# Swapping side chains on a nanobody against UPF0303 protein CSO01_08840

The target was UPF0303 protein CSO01_08840, from Actinomycetes: MGRTGTAIEPAPVPVAAPAALPATSPPRARHGRPCHDALMSTAHLAEQIAHVEQQEHDLLFRRFTHDDAWQLGCMLVELATERALPVTIDVRRGRQQVFHAARPGTVPDNDRWIERKVRVVERFDASSYLVGLRLHHAGTSLKKFGLPAQEYAAAGGAFPVRIEDAGLVGVVTVSGLSQADDHALVVEAIRAFLA

The starting nanobody, numbered sequentially rather than by an antibody scheme: QVQLVESGGGSVQAGGSLRLSCAASGNTSRLFAMGWFRQGPGKEREGVASITLKLNKTYYTDSVKGRFTISQDNAKNTIYLQMNSLKPEDTAMYFCAGRINYSAEKLAVEVYDYWGRGTQVTVSS

This is the structural model for those sequences.
């Protein structure tokens, strides 16, 4: 919300601007003003989890070359530029960073967010959004797995590149928007790439 | 290598219409965007329209907006330029071009990597 504001120089944005705060307890019950987290109800979370699971099932690559990764990165740059989105874009093939572009309005901390999201995808073989939804639904956190918040972020924006019959071969990541919007932008680009 | 072959040029009276085609062949999977350029008598080559292929996003120079439409047939690796309400000023050799990388300059000649031989369009008064 506050982060999506104007073209002000990004003075120290609150460190907790991303929704990847360490979960020490389940989300609180809401009083007075309704909670604006779209994932508060158990039924809503289950629907979102099923939706993202379907995305990950449907969005399979047949190949993922260096040129494919580059083209996907360029597509994300074009989308972000046309919409004036302050995002950093990262595309990895295996452990190799094939594409990395920081758009105006981003800061070095976005690179740290990308690393933390990528590690979640590599650890759990699922998008960082899906992992976050599953942890929220289960009332638990990455702490249960001994995974420090400085190194892992179960927040949307990193999506697995999977090849049918070969599994996880890369990761496409965006950092700079809300976690739902970061995830949606990556999915939009992947759908267009695969169409 | 990518090869680009234009067709559909010809002569037409002012107010008329023409449709240009450009078929791409070779290593077309590397093409990020394609476009149409034109060079009139005594003028430098200028961008007319372009399309980012996988995003289906289109861009036009101001003088053709509302009159020209770029489109694609992905299955045939072909782009089109539908030219309506043609004017004598539209008389030019029209070139198809292809680009493998992102560029902020959608219609700049300098950012395109592959070129066709061109097809002549002549619009008489």
């Amino acid at each position: 919300m506050g982060r999506t504001g104007t073209a002000i120089e990004p003075a120290p944005v609150p460190v907790a601007a991303p929704a990847a705060l360490p979960a020490t307890s389940p989300p609180r019950a809401r009083h007075g003003r309704p909670c604006h987290d779209a994932l508060m109800s158990t039924a809503h979370l289950a629907e979102q989890i099923a939706h993202v699971e379907q995305q990950e099932h449907d969005l399979l690559f047949r190949r993922f070359t260096h040129d494919d990764a580059w083209q996907l990165g360029c597509m994300l740059v074009e989308l972000a530029t046309e919409r004036a989105l302050p995002v950093t874009i990262d595309v990895r093939r295996g452990r190799q960073q094939v594409f990395h572009a920081a758009r105006p309005g981003t800061v070095p901390d976005n690179d740290r967010w990308i690393e933390r999201k990528v590690r979640v995808v590599e650890r759990f073989d699922a998008s960082s959004y899906l992992v976050g939804l599953r942890l929220h639904h289960a009332g638990t956190s990455l702490k249960k797995f001994g995974l420090p918040a400085q190194e892992y972020a179960a927040a949307g924006g990193a999506f697995p590149v999977r090849i049918e019959d070969a599994g996880l071969v890369g990761v496409v990541t965006v950092s700079g928007l809300s976690q739902a919007d970061d995830h949606a932008l990556v999915v939009e680009a992947i759908r267009a790439f695969l169409a | 290598q990518v090869q680009l072959v234009e067709s559909g040029g010809g002569s037409v009276q002012a107010g008329g219409s023409l449709r240009l085609s450009c078929a791409a062949s070779g290593n077309t999977s590397r093409l990020f965007a394609m476009g149409w350029f034109r060079q009139g008598p005594g003028k430098e080559r200028e961008g007319v329209a372009s399309i980012t292929l996988k995003l289906n996003k289109t861009y036009y120079t101001d003088s053709v907006k509302g009159r020209f439409t770029i489109s694609q047939d992905n299955a045939k690796n072909t782009i089109y330029l539908q030219m309506n309400s043609l004017k004598p000023e539209d008389t030019a050799m029209y070139f198809c071009a292809g680009r493998i990388n992102y560029s902020a300059e959608k219609l700049a000649v300098e950012v395109y990597d592959y070129w066709g031989r061109g097809t002549q369009v002549t619009v008489s008064s």

All structures and outcomes here were computed, and none was measured by experiment.

## Step 1: Y102V+K106R

In the nanobody's CDR3, Y102 lay against the target's C74, V77 and E78, while K106 formed a salt bridge with that same glutamate. Modeling suggested that, upon Y102V+K106R, the binder lost much of its affinity, so the starting design remained the reference.

R106 kept the salt bridge, but V102 no longer reached the target's E78. That glutamate gained a contact with the binder's F32 and lost a hydrogen bond from its T52. Valine may have covered too little of the target's helix, though arginine could share the blame.

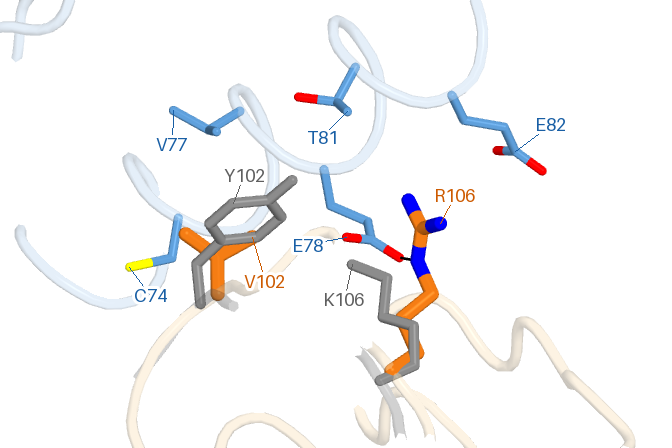
Y102V+K106R near the target's C74, V77 and E78, with old side chains in gray, new ones in orange and target residues in blue. Dashes in these pictures mark polar contacts in a single prediction; some don't hold up in repeat predictions, and the text doesn't count them.

## Step 2: N101L+Y102R

Next to Y102 in CDR3, N101 hydrogen-bonded to the target's W70. As far as predicted binding went, N101L+Y102R was highly detrimental.

No reliable bound structure emerged. Leucine's side chain cannot hydrogen-bond, and arginine put a charge where a ring had covered a partly nonpolar patch. Either could have hurt.

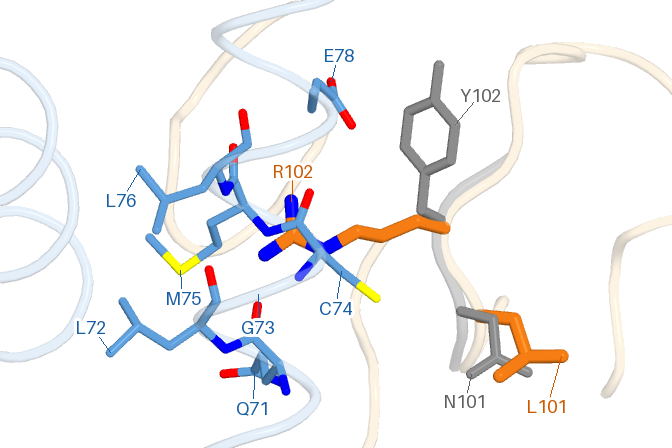
N101L+Y102R laid onto the earlier design's pose, near target residues including Q71, C74, M75 and E78.

## Step 3: T52R+K106N

The binder's T52, in CDR2, touched and hydrogen-bonded to the target's E78, the salt-bridge partner of K106. For the T52R+K106N variant, the computed strength of binding shrank sharply.

The variant could not be placed with confidence. Arginine complements glutamate in charge, but may have been too bulky here, while asparagine gave up the charge at 106.

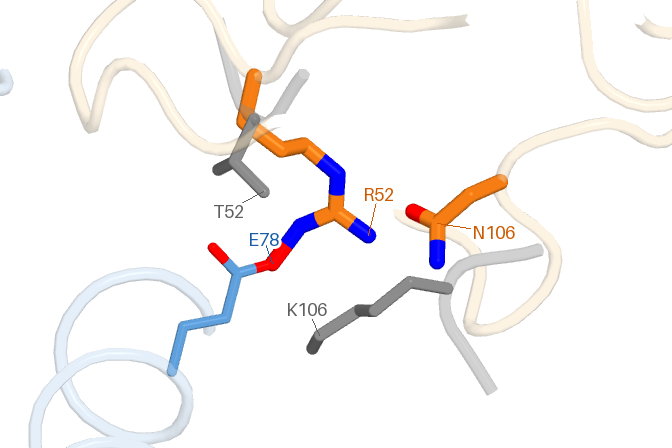
T52R+K106N beside the target's E78.

## Step 4: T52N+Y59L

The binder's T52 and Y59, both in CDR2, each offered a hydroxyl to the target's E78. Modeling suggested that, with T52N+Y59L, affinity fell steeply.

The binding mode was again uncertain. Leucine could not replace the tyrosine's hydrogen bond, and asparagine lacked threonine's compact, branched shape. The two effects could not be separated.

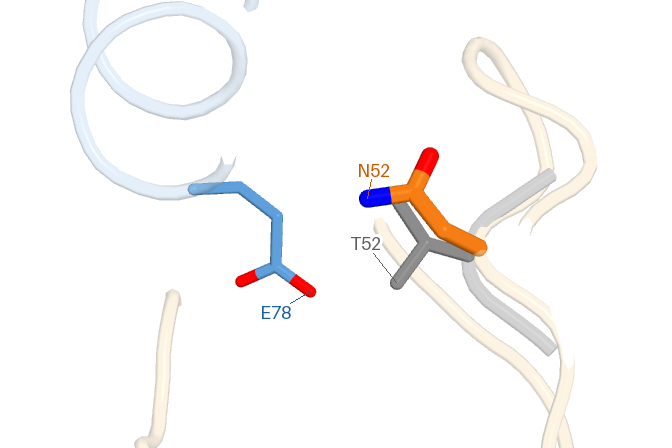
T52N beside the target's E78.

## Step 5: L31S+K106N

L31, in the binder's CDR1, only grazed the target's Q71, whereas K106 paired with the target's E78. In terms of expected binding, L31S+K106N was very harmful.

No convincing complex was found. K106N had now appeared in two such variants, casting suspicion on it, but serine might also have removed support for the CDR1 loop.

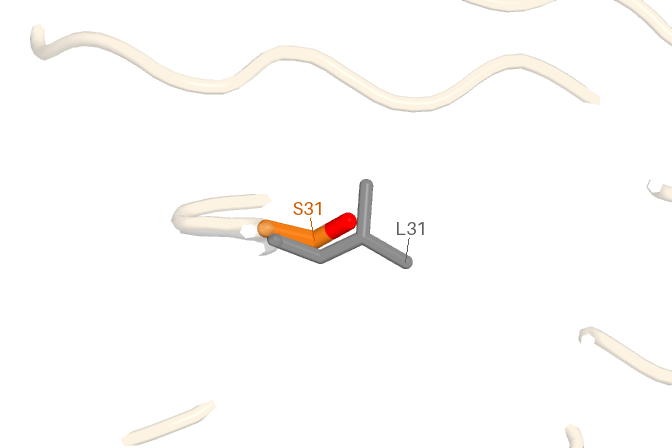
L31S laid onto the earlier design's pose, with no target residue close enough to be drawn.

## Step 6: I100P+E105K

Neither I100 nor E105, both in the binder's CDR3, had a lasting contact with the target. For the I100P+E105K variant, the predicted strength of binding grew, and it became the reference.

P100 made a backbone hydrogen bond to the target's Q71, while K105 remained without a partner. The binder's Y59 gained a hydrogen bond to the target's E82, but S29 lost its backbone bond to Q71 and K106 its salt bridge. Proline may have stiffened the loop usefully, or lysine may have suited the acidic surface. The contacts did not settle which.

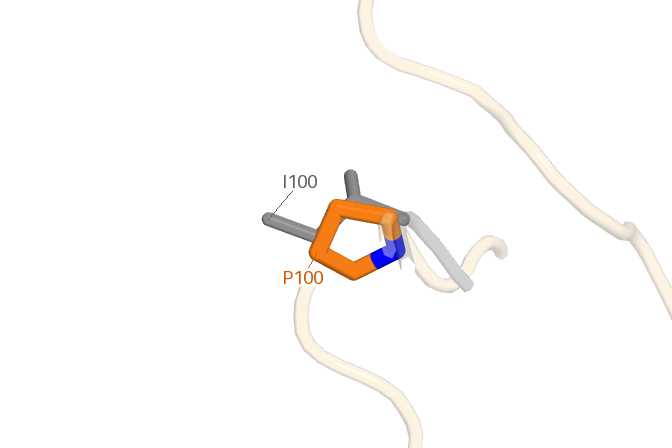
I100P, with no target residue close enough to be drawn.

## Step 7: Y102W

The binder's Y102 still covered the target's C74, V77 and E78. Modeling suggested that, upon Y102W, the binder gained affinity, and the swap was carried forward.

W102 kept all three contacts, extended to the target's T81 and hydrogen-bonded to E78. The binder's K106 recovered its salt bridge, although T52 lost its grip on E78 and Y59 its bond to E82. The larger ring probably covered more of the helix while supplying an NH for the glutamate.

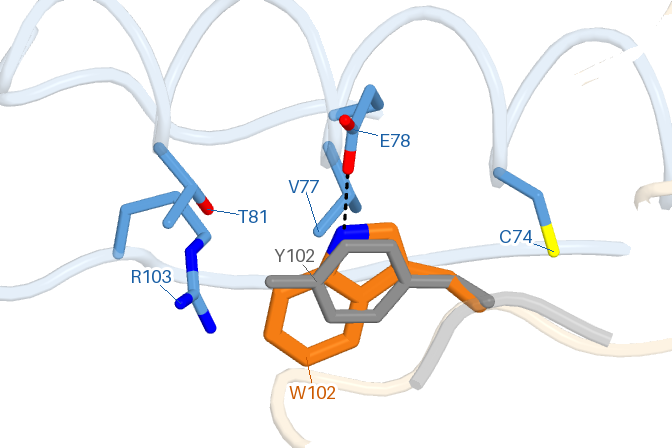
Y102W with the target's C74, V77, E78, T81 and R103.

## Step 8: R30I

R30, in the binder's CDR1, rested against the target's D67, formed a salt bridge with it and made a backbone hydrogen bond to the target's Q71. As far as modeled binding went, R30I was roughly neutral, and the reference kept its arginine.

Isoleucine preserved both the packing and the backbone bond. Only the salt bridge disappeared, suggesting that it contributed little.

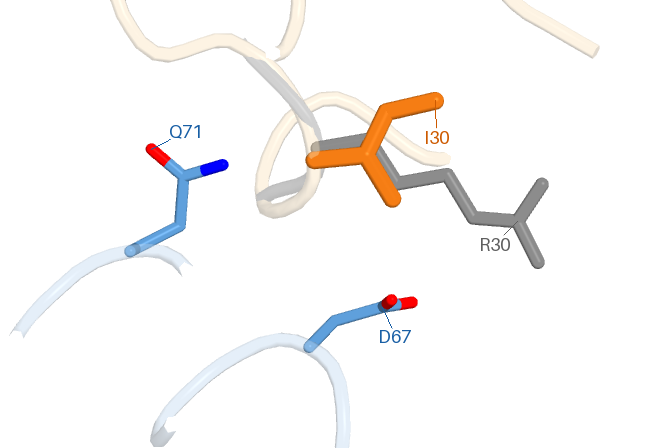
R30I beside the target's D67 and Q71.

## Step 9: R30N+K54W

This step changed R30, with its contacts to the target's D67 and Q71, along with K54 in CDR2. That lysine lay across the target's M75 and F193 and hydrogen-bonded to the F193 backbone. For the R30N+K54W variant, predicted binding weakened drastically.

There was no trustworthy structure to inspect. Since position 30 had tolerated losing its charge, swapping a slender lysine for tryptophan seemed the likelier cause, though asparagine was not cleared.

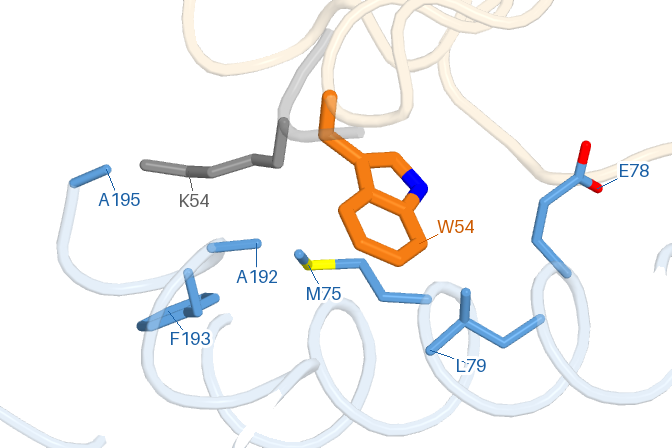
K54W among target residues including M75, L79, A192 and F193.

## Step 10: S29Y+K54Y

The binder's S29, in CDR1, now just brushed the target's R63 and Q71, while K54 held the site at M75 and F193. Modeling suggested that S29Y+K54Y cost the binder a great deal of affinity.

The nanobody shifted on the target. Y29 leaned on the target's R63, and Y54 still touched M75 and F193 but made no hydrogen bond to the backbone. That missing bond, or the bulk of either ring, could explain the loss.

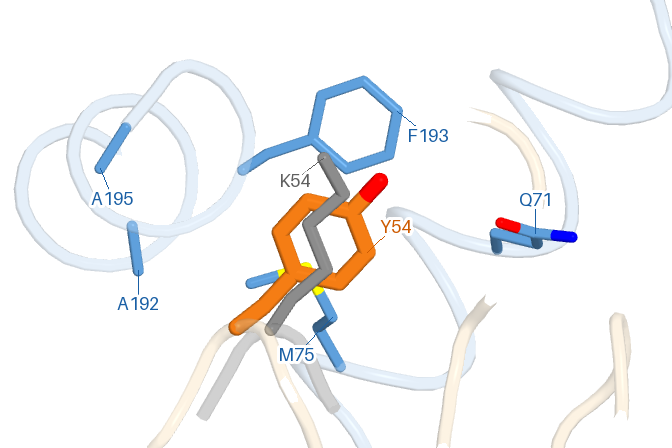
K54Y near the target's Q71, M75, A192, F193 and A195.

## Step 11: K54V

Here the binder's K54, packed against the target's M75 and F193 and bonded to the latter's backbone, was changed alone. For expected binding, K54V was severely detrimental.

Valine touched the target's M75 and A192 but lost both interactions with F193, and the binder's R30 stopped packing against D67. Lysine apparently did two jobs, with its carbon chain covering nonpolar surface and its amine reaching the backbone.

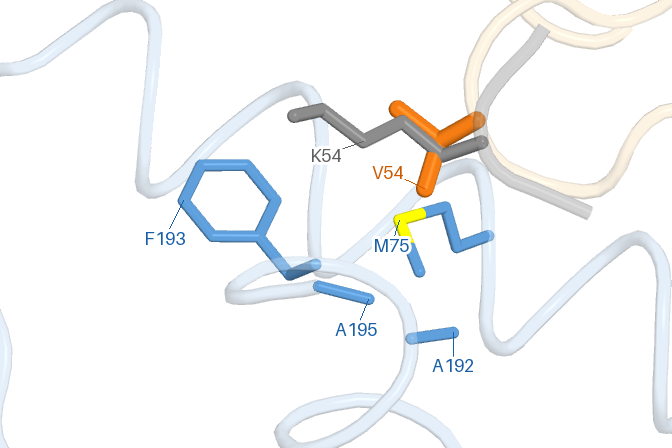
K54V near the target's M75, A192, F193 and A195.

## Step 12: F32I+K57H

The binder's F32, in CDR1, sat on the target's C74 and M75. K57, in CDR2, lay against the target's E82 and formed a salt bridge with it. For the F32I+K57H variant, the modeled strength of binding dropped greatly.

The pose moved, leaving I32 only skimming the target's Q71. H57 touched the target's E78, L79 and E82, trading the salt bridge for a hydrogen bond to E78. The binder's T52 and Y59 gained contacts, but R30 and P100 lost their backbone bonds to Q71, and R30 its packing on D67. The CDR2 gains seemingly could not offset the loss of the ring, the charge or both.

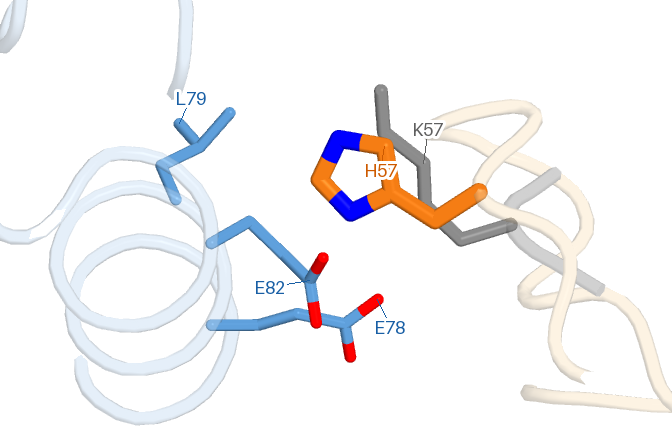
K57H beside the target's E78, L79 and E82.

## Step 13: T52V+A104E

By now the binder's T52 made only glancing contact with the target's E78, and A104 in CDR3 had no consistent partner. Modeling suggested that, upon T52V+A104E, affinity rose, giving a new reference.

V52 touched the glutamate just as lightly, and E104 found no partner, so the contacts did not explain the gain. Valine has nearly threonine's shape, which may be why it was accommodated, but neither swap could be credited alone.

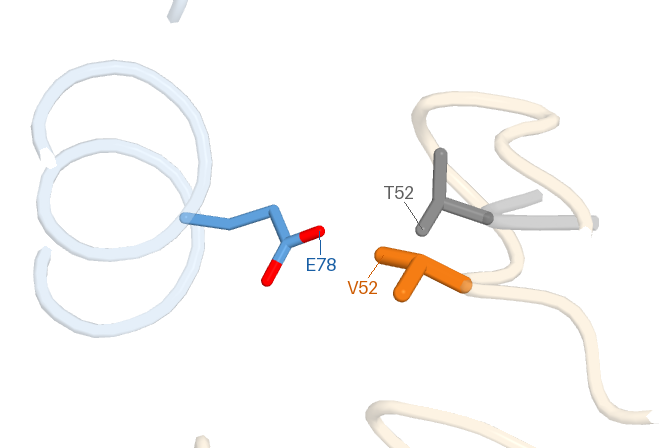
T52V beside the target's E78.

## Step 14: K54M+N101D

The binder's K54 still engaged the target's M75 and F193, while N101 both touched and hydrogen-bonded to the target's W70. As far as computed binding went, K54M+N101D was detrimental.

D101 kept both interactions with W70. M54 kept the packing but lacked the hydrogen bond to F193, and the binder's R30 lost its bond to Q71. This fitted a need for lysine's amine at 54, although the new negative charge at 101 may also have mattered.

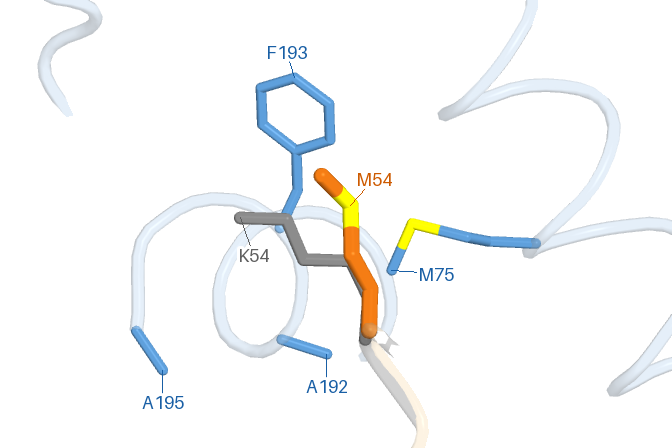
K54M near the target's M75, A192, F193 and A195.

## Step 15: V52H+W102F

The binder's V52 sat at the fringe of the target's E78, while W102 spanned C74, V77, E78 and T81 and hydrogen-bonded to the glutamate. For the V52H+W102F variant, expected binding became far weaker.

No dependable pose was obtained. Phenylalanine is smaller than tryptophan and has no NH to donate, and histidine may have crowded position 52.

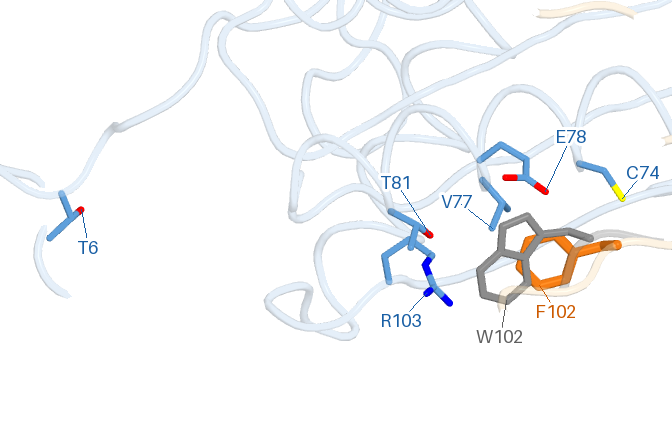
W102F near target residues including C74, V77, E78 and T81.

## Step 16: F32D

In the reference, the binder's F32 nestled against the target's Q71, C74 and M75. Modeling suggested that F32D stripped away much of the binder's affinity.

The complex could no longer be predicted with confidence. A small, charged side chain was probably a poor substitute for a ring on this largely nonpolar patch, especially with the target's acidic E78 nearby.

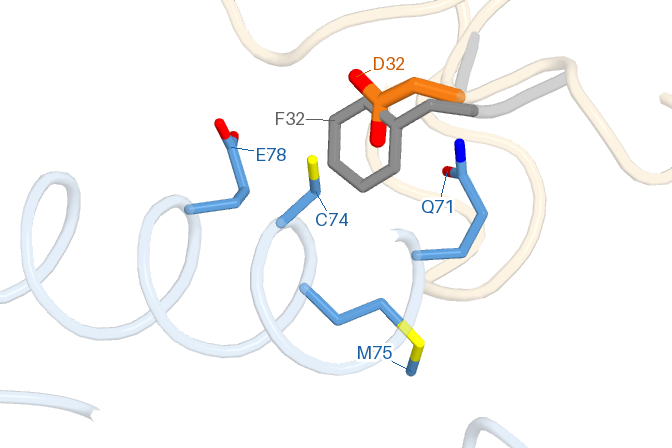
F32D with the target's Q71, C74, M75 and E78.

## Step 17: L31I+P100L

The binder's L31 was only lightly in touch with the target's Q71, to which P100 made a backbone hydrogen bond. For predicted binding, L31I+P100L was about neutral, and the reference was unchanged.

L100 lost contact, but the backbones of the binder's I31 and S29 now bonded to Q71, apparently compensating. Elsewhere on the binder, V52 settled against the target's E78, F32 withdrew from Q71, and K57 came near the target's like-charged R83.

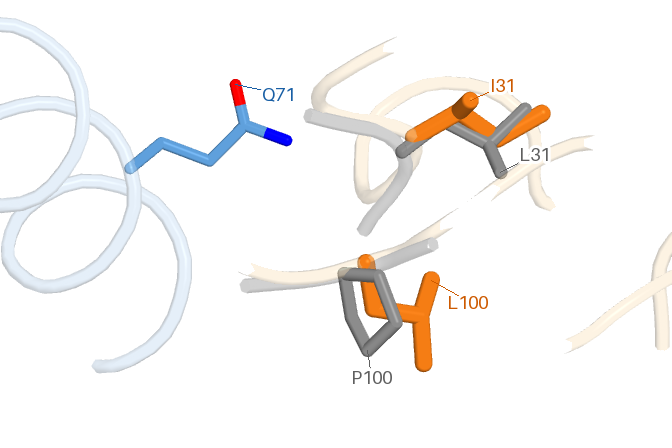
L31I+P100L near the target's Q71.

## The best design

The best design came from step 13 and carried T52V+I100P+Y102W+A104E+E105K. It had a confidently modeled interface and was predicted to bind far better than the start.

Its sequence was: QVQLVESGGGSVQAGGSLRLSCAASGNTSRLFAMGWFRQGPGKEREGVASIVLKLNKTYYTDSVKGRFTISQDNAKNTIYLQMNSLKPEDTAMYFCAGRPNWSEKKLAVEVYDYWGRGTQVTVSS

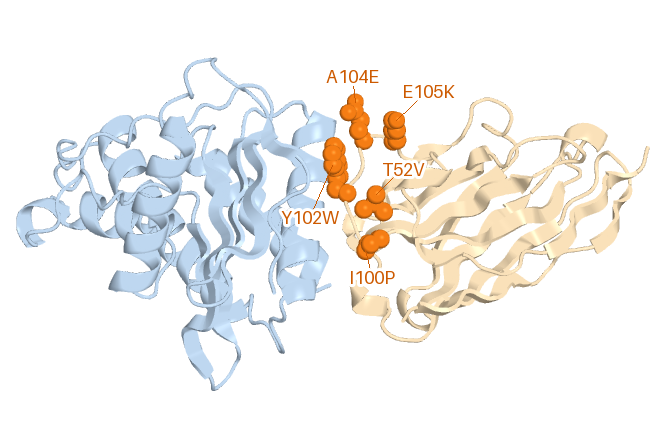
The final complex, with the target in pale blue, the binder in pale orange and side chains that differ from the start as orange spheres.

## What this target wants

The predictions favored aromatic cover for the target's helix from W70 to E82. That meant tryptophan at binder position 102, spanning C74 to T81 and hydrogen-bonding to E78, and phenylalanine at 32, over C74 and M75. They also favored lysine at 54, which both packed against the target's M75 and F193 and bonded to the F193 backbone. Every variant replacing it lost ground.

Around this core, the binder's L55 covered the target's M75, E78 and L79, though it was never varied. Polar partners completed the interface: binder Y59 and K106 for the target's E78, K57 for E82, and N101 for W70. These were only swapped in pairs, so their individual importance remained uncertain. Backbone bonds to the target's Q71 seemed able to come from several positions, and the salt bridge to D67 appeared dispensable.

The modeling argued against aspartate at binder position 32 and valine at 54. More tentatively, it disfavored smaller or charged residues at 102, anything larger than threonine or valine at 52, and asparagine at 106.